# Tuning a helical minibinder against an SLH domain-containing protein

The target, a bacterial SLH domain-containing protein or one domain of it: MRLPAVLLLLFTVGCGRKEIKPPPPPPDERLLEILSSPSIKRGDLVYLFEKFLGKNLLHPFPDGKLHPEEPVNRVCFAIELLRIVVEHGLPAVPEDTIEIKDITPEFYAYLPVKLVVGSGLMELKNGLFLPFEPLSGADAVNSIKKLKELWEK

The starting design, a 66-residue minibinder: EEEEEEDEEGGESRVMRRARRVLAFLEEYREIVEAMFYYPDPELAREFAELYQEYLAEVAALEAAQ

Predicted structure:
């Protein structure tokens, strides 16, 4: 919500000149660190869900804890995205014809990977999914923004 | 535009039913799946994929009996 200009002008008395412009908001340093990271952690995902979607959507491990210091690989993230889509009834429309060069029907997460790639929630890298590679912050932000778009449909 | 929900009875599409079953399987074996995050092992992944295929066959047999 924007502040009204009248509210901003109420702070004009503190300076020798009556020139009050709010400073630009400080950069989100946590987001910038995440965006530059080639390998993020579960705590970074919690931050991103809260920042872009207003609440944490990351599911805890079976022990009931989030484990914020644990690294995230790409297949873990795909499973988590699918879980969110299913639990919230999001209108994901997967394309069944997507070919993924390093994922076969025998892979235990084949369907989660096919669905999140086919729905545009995650992207291939030169036709490869790379399930065991670390999740980069840039990829996580891109996916969470796409998840937000599904929510707003 | 037509929905893909024509085979639904309770408001769930065929794709979402399949996704829910896969998620249930992965949750049952979540400790193994989580271990593979930290210690990637293609041989273990292959063995686990065989469990997944057995699960799919069991589900298909149950659906055919309905």
């Amino acid at each position: 919500m924007r502040l009204p200009a009248v509210l901003l002008l109420l702070f004009t008395v503190g300076c020798g000149r009556k020139e009050i412009k709010p400073p630009p908001p400080p950069p989100d340093e946590r987001l910038l660190e995440i965006l530059s990271s080639p390998s993020i952690k579960r705590g970074d995902l919690v931050y991103l869900f809260e920042k872009f979607l207003g609440k944490n959507l990351l599911h805890p491990f079976p022990d009931g804890k989030l484990h914020p210091e644990e690294p995230v690989n790409r297949v873990c993230f795909a499973i988590e995205l699918l879980r969110i889509v299913v639990e919230h009834g999001l209108p994901a429309v997967p394309e069944d014809t997507i070919e993924i060069k390093d994922i076969t029907p025998e892979f235990y997460a084949y369907l989660p990977v096919k669905l999140v790639v086919g729905s545009g929630l995650m992207e291939l890298k030169n036709g490869l999914f790379l399930p065991f590679e670390p999740l980069s912050g840039a990829d996580a932000v891109n996916s969470i923004k796409k998840l937000k778009e599904l929510w707003e449909k | 535009e037509e929905e893909e929900e024509e085979d639904e009875e309770g408001g769930e599409s065929r794709v979402m039913r399949r996704a829910r079953r896969v998620l249930a399987f992965l949750e049952e074996y979540r400790e193994i799946v989580e271990a593979m995050f930290y210690y990637p092992d293609p041989e273990l992944a292959r063995e686990f994929a065989e469990l997944y295929q057995e699960y799919l066959a069991e589900v298909a047999a149950l659906e055919a009996a309905q």

The target site combines helices and loops. The helices present nonpolar residues such as I79, L82, V86, L111 and L115, along with the charged R83. The loops supply aromatic rings, including F61, F107 and Y108, and polar groups, including H67, E70 and N73.

All structures and binding outcomes here are computational estimates, not measurements. Each variant is made from the working design, the best one so far, and compared with it. At first that is the starting design, which has no reliable placement on the target.

## R30I

What happens when isoleucine replaces R30 in the binder's first helix? The substitution is computed to be unfavorable and is dropped. Neither version docks convincingly, so contacts cannot explain the result.

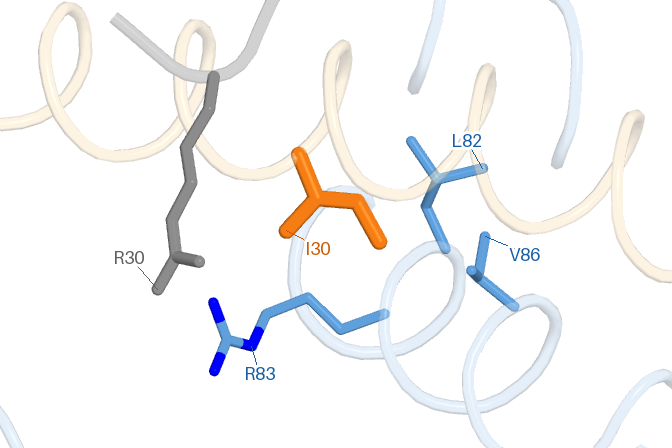
R30I near target L82, R83 and V86, with the old binder laid onto the new pose, the old side chain gray, the new one orange and target residues blue. Only one of the repeated predictions is pictured each time, with dashes for its possible hydrogen bonds; the discussion ignores those that don't recur across predictions.

## L26S/E27T

How does the binder fare with small polar side chains at L26 and E27, first-helix residues with no assignable partners yet? Predicted affinity is lower, and the starting design stays. The pose remains uncertain, although the poorer helix-forming tendency of serine and threonine may contribute.

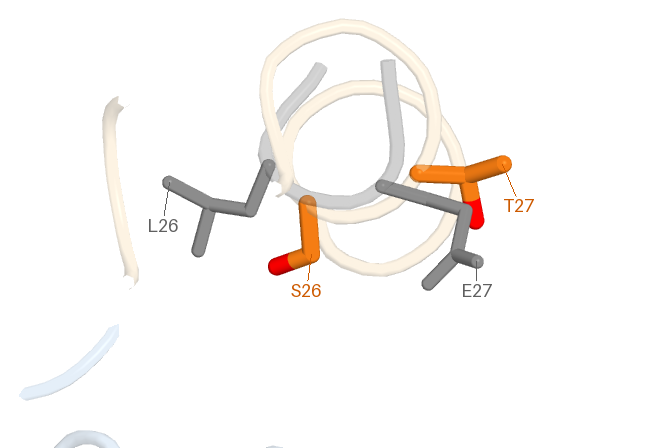
L26S/E27T with the old binder laid onto the new pose and no target residue close enough to draw.

## Y52H

What does histidine do in place of Y52, in the binder's second helix? It is predicted to be harmful, so tyrosine remains. With no dependable pose before or after, the cause is unclear.

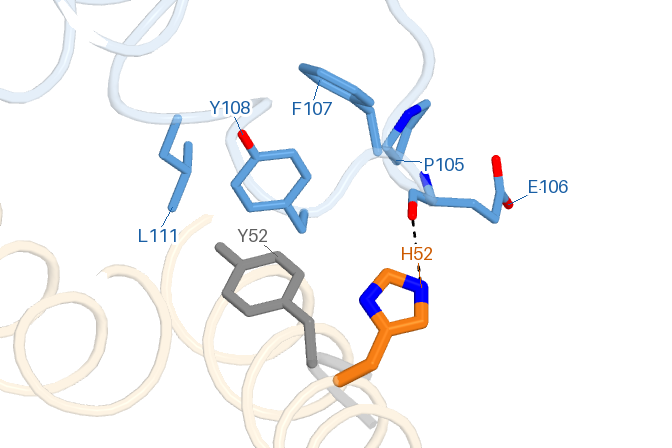
Y52H beside target P105, E106, F107, Y108 and L111.

## V15L

Does it matter if the binder's V15, in the first helix, grows to leucine? Predicted affinity is about the same. The binder still lacks a well-defined position, and valine is retained.

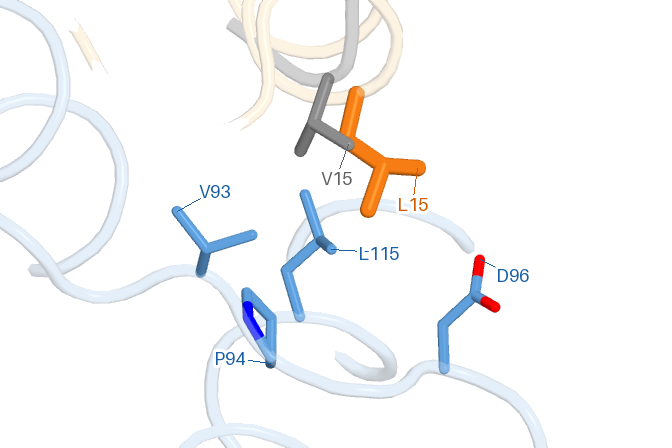
V15L beside target V93, P94, D96 and L115.

## E34R/F37N/Y52F

What follows from reversing the charge at binder position 34, exchanging a ring for an amide at 37 and removing a hydroxyl at 52? The modelled interaction gets stronger, and this variant becomes the working design.

A credible pose now emerges. Binder R34 lies against target F61, H67 and E70, forming a hydrogen bond with H67 and a salt bridge with E70. Binder N37 hydrogen-bonds to target N73, including its backbone, while binder F52 rests on target Y108. Arginine plausibly suits an acidic neighbor that glutamate would repel, but this variant alone cannot divide the credit.

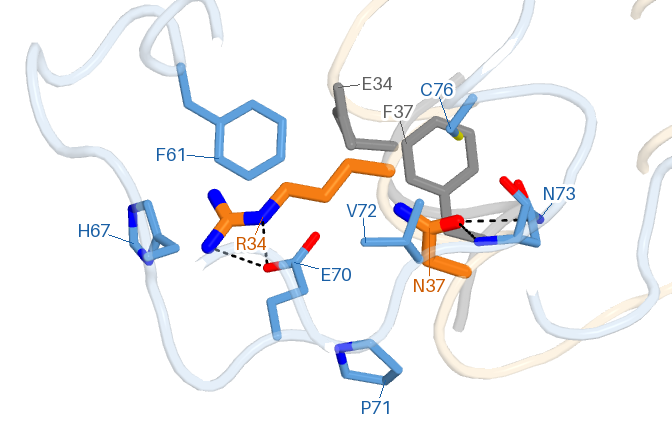
E34R and F37N among target F61, H67, E70, N73 and C76.

## E1K/V15I/A49L

Binder E1, in a loop, has no lasting contact, V15 touches target L115, and binder A49 grazes target E106 and Y108. What do lysine, isoleucine and leucine do in their places? Together they are predicted to be harmless but bring no gain, and none is kept.

Binder I15 meets target L111 and binder L49 meets target E106, while binder P40 leaves target F132. Gains and losses may cancel.

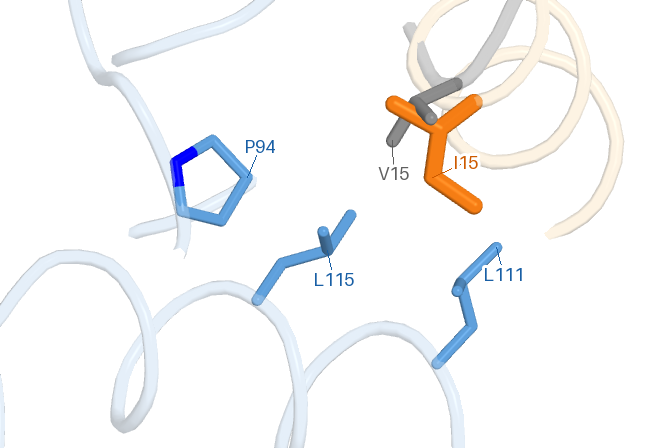
V15I with target P94, L111 and L115.

## E27R

The binder's E27 forms a salt bridge with target R83. What if it becomes arginine? Predicted affinity is lower, so glutamate stays. The variant can no longer be placed reliably, probably because an attractive charge pair has become a repulsive one.

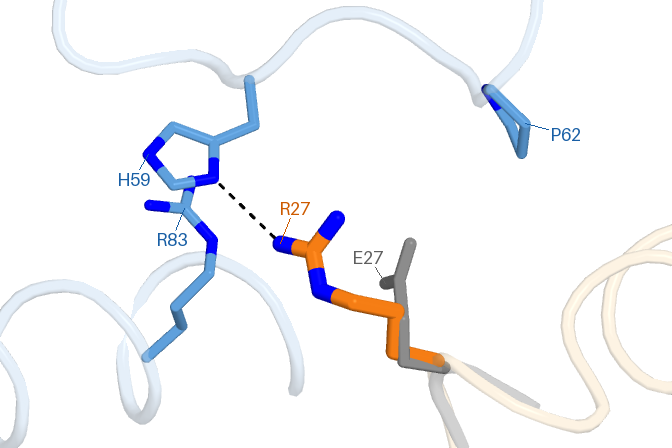
E27R near target H59, P62 and R83.

## E1Y/V15I/L23W

Binder L23 nestles against target L82, R83 and V86, binder V15 touches target L115, and binder E1 has no steady partner. How do tyrosine at 1, isoleucine at 15 and tryptophan at 23 fare? The set is computed to be strongly unfavorable and is discarded.

The defined pose is lost. Tryptophan may be too bulky for the space leucine fills, and it is the likeliest cause because V15I is tolerated in E1K/V15I/A49L and position 1 is unengaged. It is not tested alone, however.

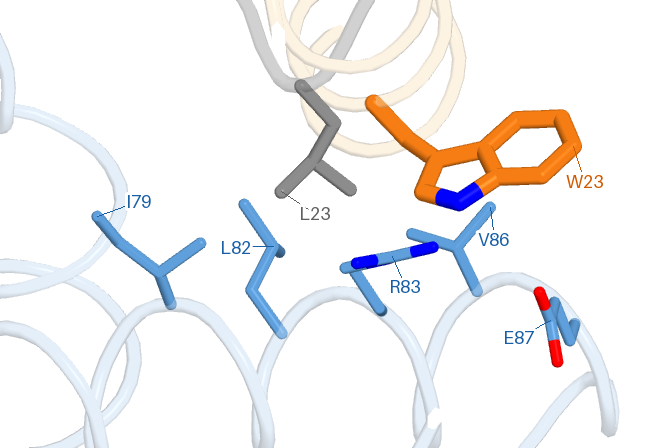
L23W among target I79, L82, R83, V86 and E87.

## R30M

Binder R30 lies on target F61 and P62 and hydrogen-bonds to the backbone of target H59 and P60, while sitting near the target's positive R42 and R83. What does uncharged methionine do here? The modelled interaction gets weaker, and the working design is unchanged.

Binder M30 still touches target F61 and P62, but the hydrogen bonds disappear, as does the contact between binder P40 and target F132. In this background, those losses may outweigh any relief from charge repulsion.

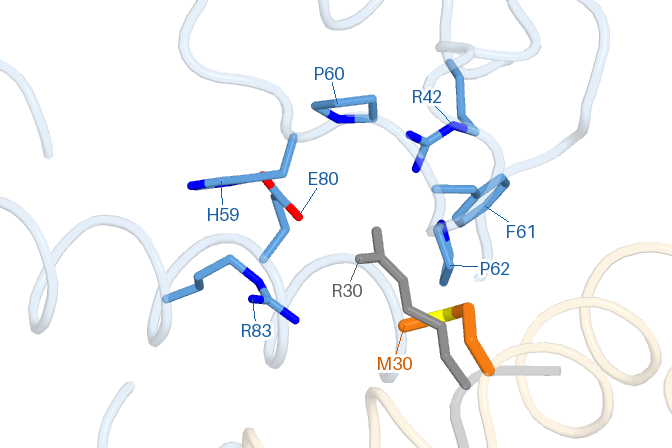
R30M with target R42, H59, P60, F61, P62 and R83.

## N37F/F52Y

Binder N37 hydrogen-bonds to target N73, and binder F52 contacts target Y108. What happens when both revert to their starting residues? The pair is computed to be neutral, and the working design keeps N37 and F52.

Binder F37 leans on target P71 and N73, and binder Y52 on target F107 and Y108. Packing is lost between binder R34 and target H67, and between binder P40 and target F132. This variant differs from the start only by E34R, which points to that substitution as the main source of the earlier predicted gain.

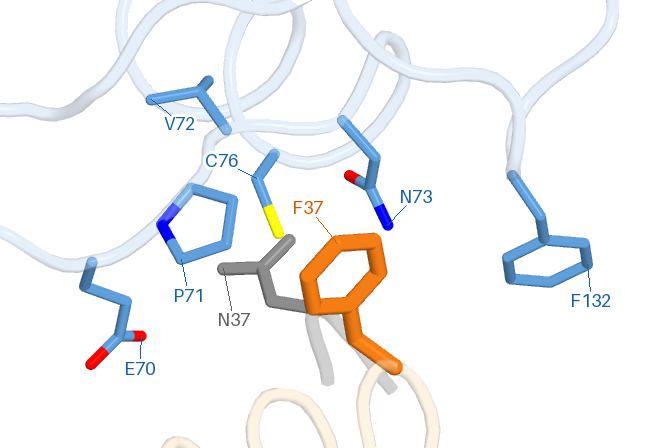
N37F beside target E70, P71, N73, C76 and F132.

## L26I

The binder's L26 sits against target I79 and Y108. Does its isomer isoleucine make a difference? The substitution is predicted to be helpful and joins the working design.

Binder I26 has the same partners, so the contacts offer no clear explanation. Branching closer to the backbone may fit this nonpolar surface more snugly.

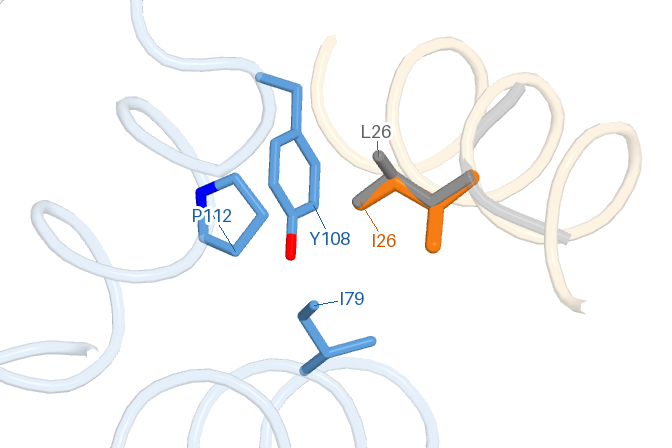
L26I with target I79, Y108 and P112.

## R30M/Y55F

Binder R30 now has a salt bridge to target E80 alongside its earlier contacts, while binder Y55, in the second helix, has no stable partner on the target. What comes of methionine at 30 with phenylalanine at 55? Predicted affinity is higher, and both are carried forward.

Binder M30 rests on target F61 and P62, and binder F55 stays unengaged. R30M alone is computed to be unfavorable in the earlier background, so the difference may lie in Y55F, the presence of I26, or their interplay with methionine. The contacts do not settle it.

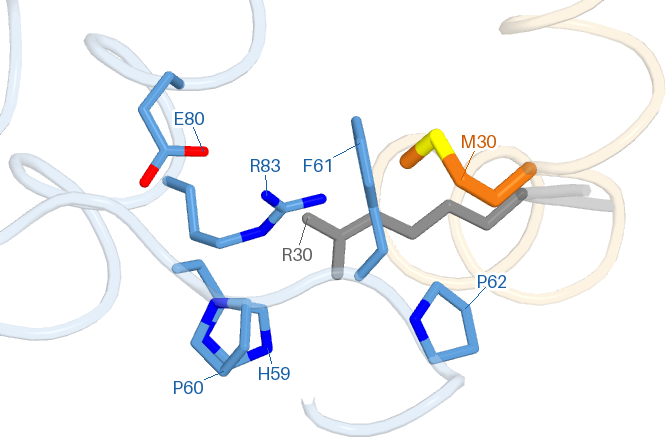
R30M near target H59, F61, P62, E80 and R83.

## Y38Q

Binder Y38, in the first helix, touches target E70 and P71. What is the effect of glutamine there? It is computed to be favorable, and Q38 enters the working design.

Glutamine makes no persistent contact with the target, so no new interaction accounts for the gain. One possibility is that the ring crowds target E70, the salt-bridge partner of binder R34.

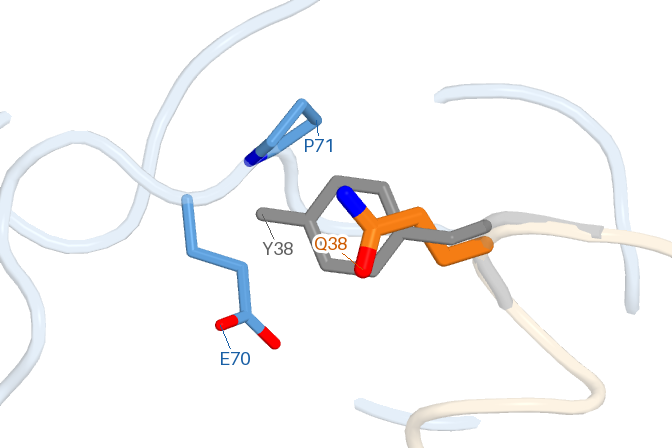
Y38Q beside target E70 and P71.

## I32L/V33I/M36I

Binder V33 and M36 both touch target Y108, whereas binder I32 has no regular contact. What if 32 becomes leucine and the other two become isoleucine? The modelled interaction gets weaker, and the variant is set aside.

Binder I33 still reaches target Y108, but binder I36 does not. Losing methionine's reach is a plausible cause, though the other substitutions may contribute.

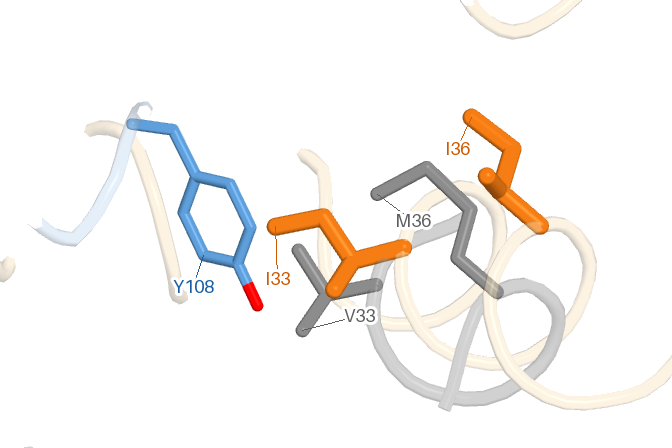
V33I and M36I with target Y108.

## E12Y

The binder's E12 lies in a loop without a steady target partner. What does tyrosine do there? Predicted affinity is essentially unchanged, and glutamate stays.

Binder Y12 hydrogen-bonds to the backbone of target L90 and lies against target P94. The cost of ordering a flexible loop may offset these additions.

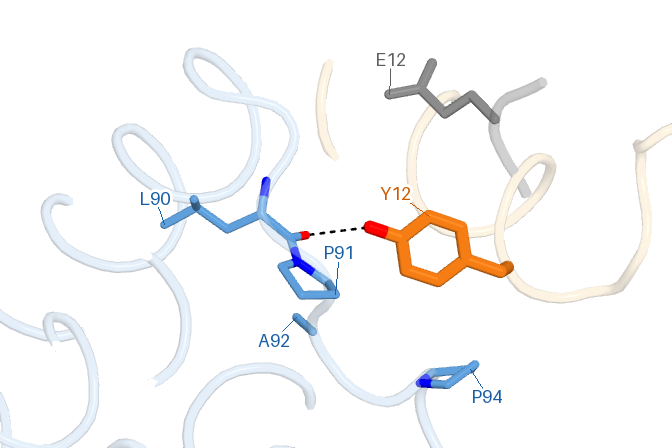
E12Y near target L90, P91, A92 and P94, with the old binder laid onto the new pose.

## M16Y/F52H

Binder M16 only brushes target V86 and L115, while binder F52 sits against target E106, F107 and Y108. How does the design respond to tyrosine at 16 and histidine at 52? The pair is predicted to be very harmful and is rejected.

No trustworthy pose remains. Histidine is smaller and more polar than phenylalanine and may suit this aromatic patch poorly, in line with Y52H, but M16Y could share responsibility.

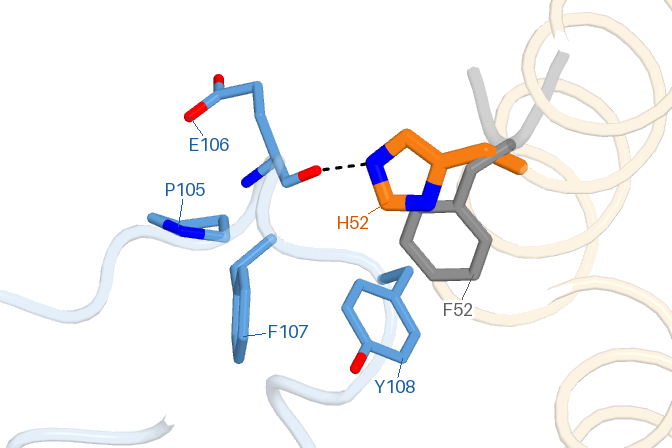
F52H beside target P105, E106, F107 and Y108.

## R34M/F52T

Binder R34 engages target F61, H67 and E70, and binder F52 covers the target loop from E106 to Y108. What do methionine at 34 and threonine at 52 bring? The modelled interaction gets much weaker, so neither is adopted.

Binder M34 retains only target F61, and binder T52 only target Y108. Binder M30 also loses target F61, while binder A19 gains target L82. Both the missing polar bonds and the missing ring probably matter, in unknown proportions.

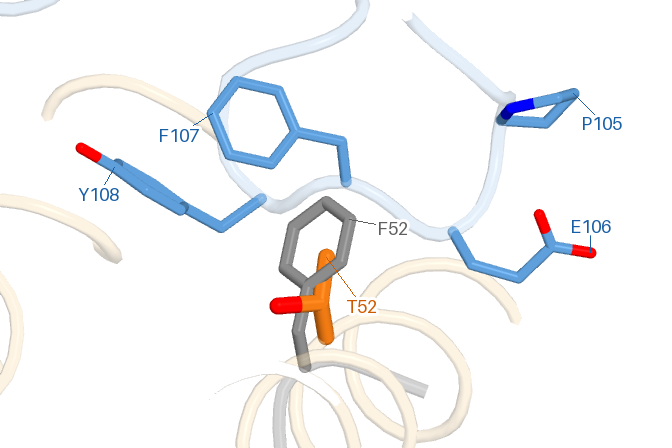
F52T with target P105, E106, F107 and Y108.

## M16F/I26L

Binder M16 makes glancing contact with target V86 and L115, and binder I26 meets target I79 and Y108. What results from phenylalanine at 16 and a return to leucine at 26? Predicted affinity holds about level, and the working design stands.

Binder F16 settles against target V86 and P94, while binder L26 keeps isoleucine's partners. Since L26I is predicted to be helpful on its own, the added ring may be compensating for its reversal.

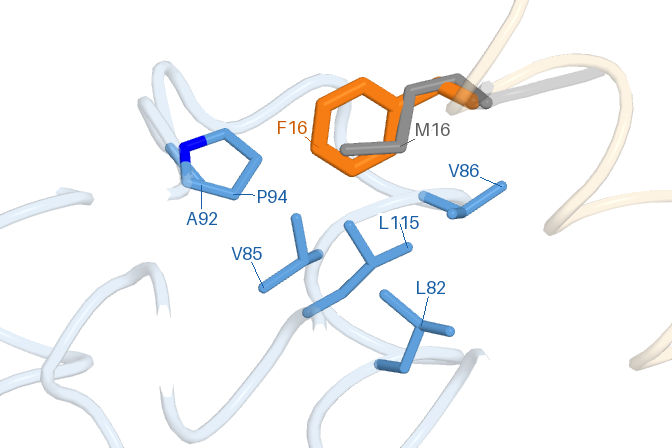
M16F among target L82, V86, P94 and L115.

## What this target wants from a binder

The best design overall carries L26I/R30M/E34R/F37N/Y38Q/Y52F/Y55F: EEEEEEDEEGGESRVMRRARRVLAFIEEYMEIVRAMNQYPDPELAREFAELFQEFLAEVAALEAAQ

Its predicted affinity is far higher than the starting design's, and its interface is modelled with confidence.

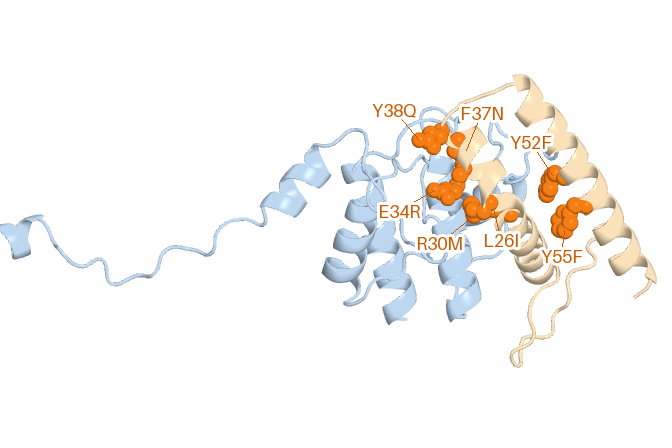
The whole final complex, with the target pale blue, the binder pale orange and side chains that differ from the start as orange spheres.

The predictions favor a first helix with a well-fitted nonpolar face. Binder V15, V22, L23 and I26 cover the target's helical surface around L115, P112, L82 and I79, flanked by binder R18 on target L111 and binder R20 on target V86. Farther along, the best-supported polar feature is arginine at binder position 34, bonding with target H67 and E70.

Target Y108 is a hub, surrounded by binder I26, V33, M36, F48 and F52. At binder position 52, the predictions favor phenylalanine or tyrosine. Position 37 appears to accept asparagine or phenylalanine, position 38 does better with glutamine than tyrosine, and the value of methionine at 30 depends on the accompanying substitutions.

The predictions argue against a positive charge at binder position 27, near target R83, and against histidine at 52. Less certainly, because the substitutions come in groups, they disfavor tryptophan at 23, small polar residues at 26, 27 and 52, isoleucine at 36 and methionine at 34. Extra contacts alone, as at position 12, need not raise predicted affinity.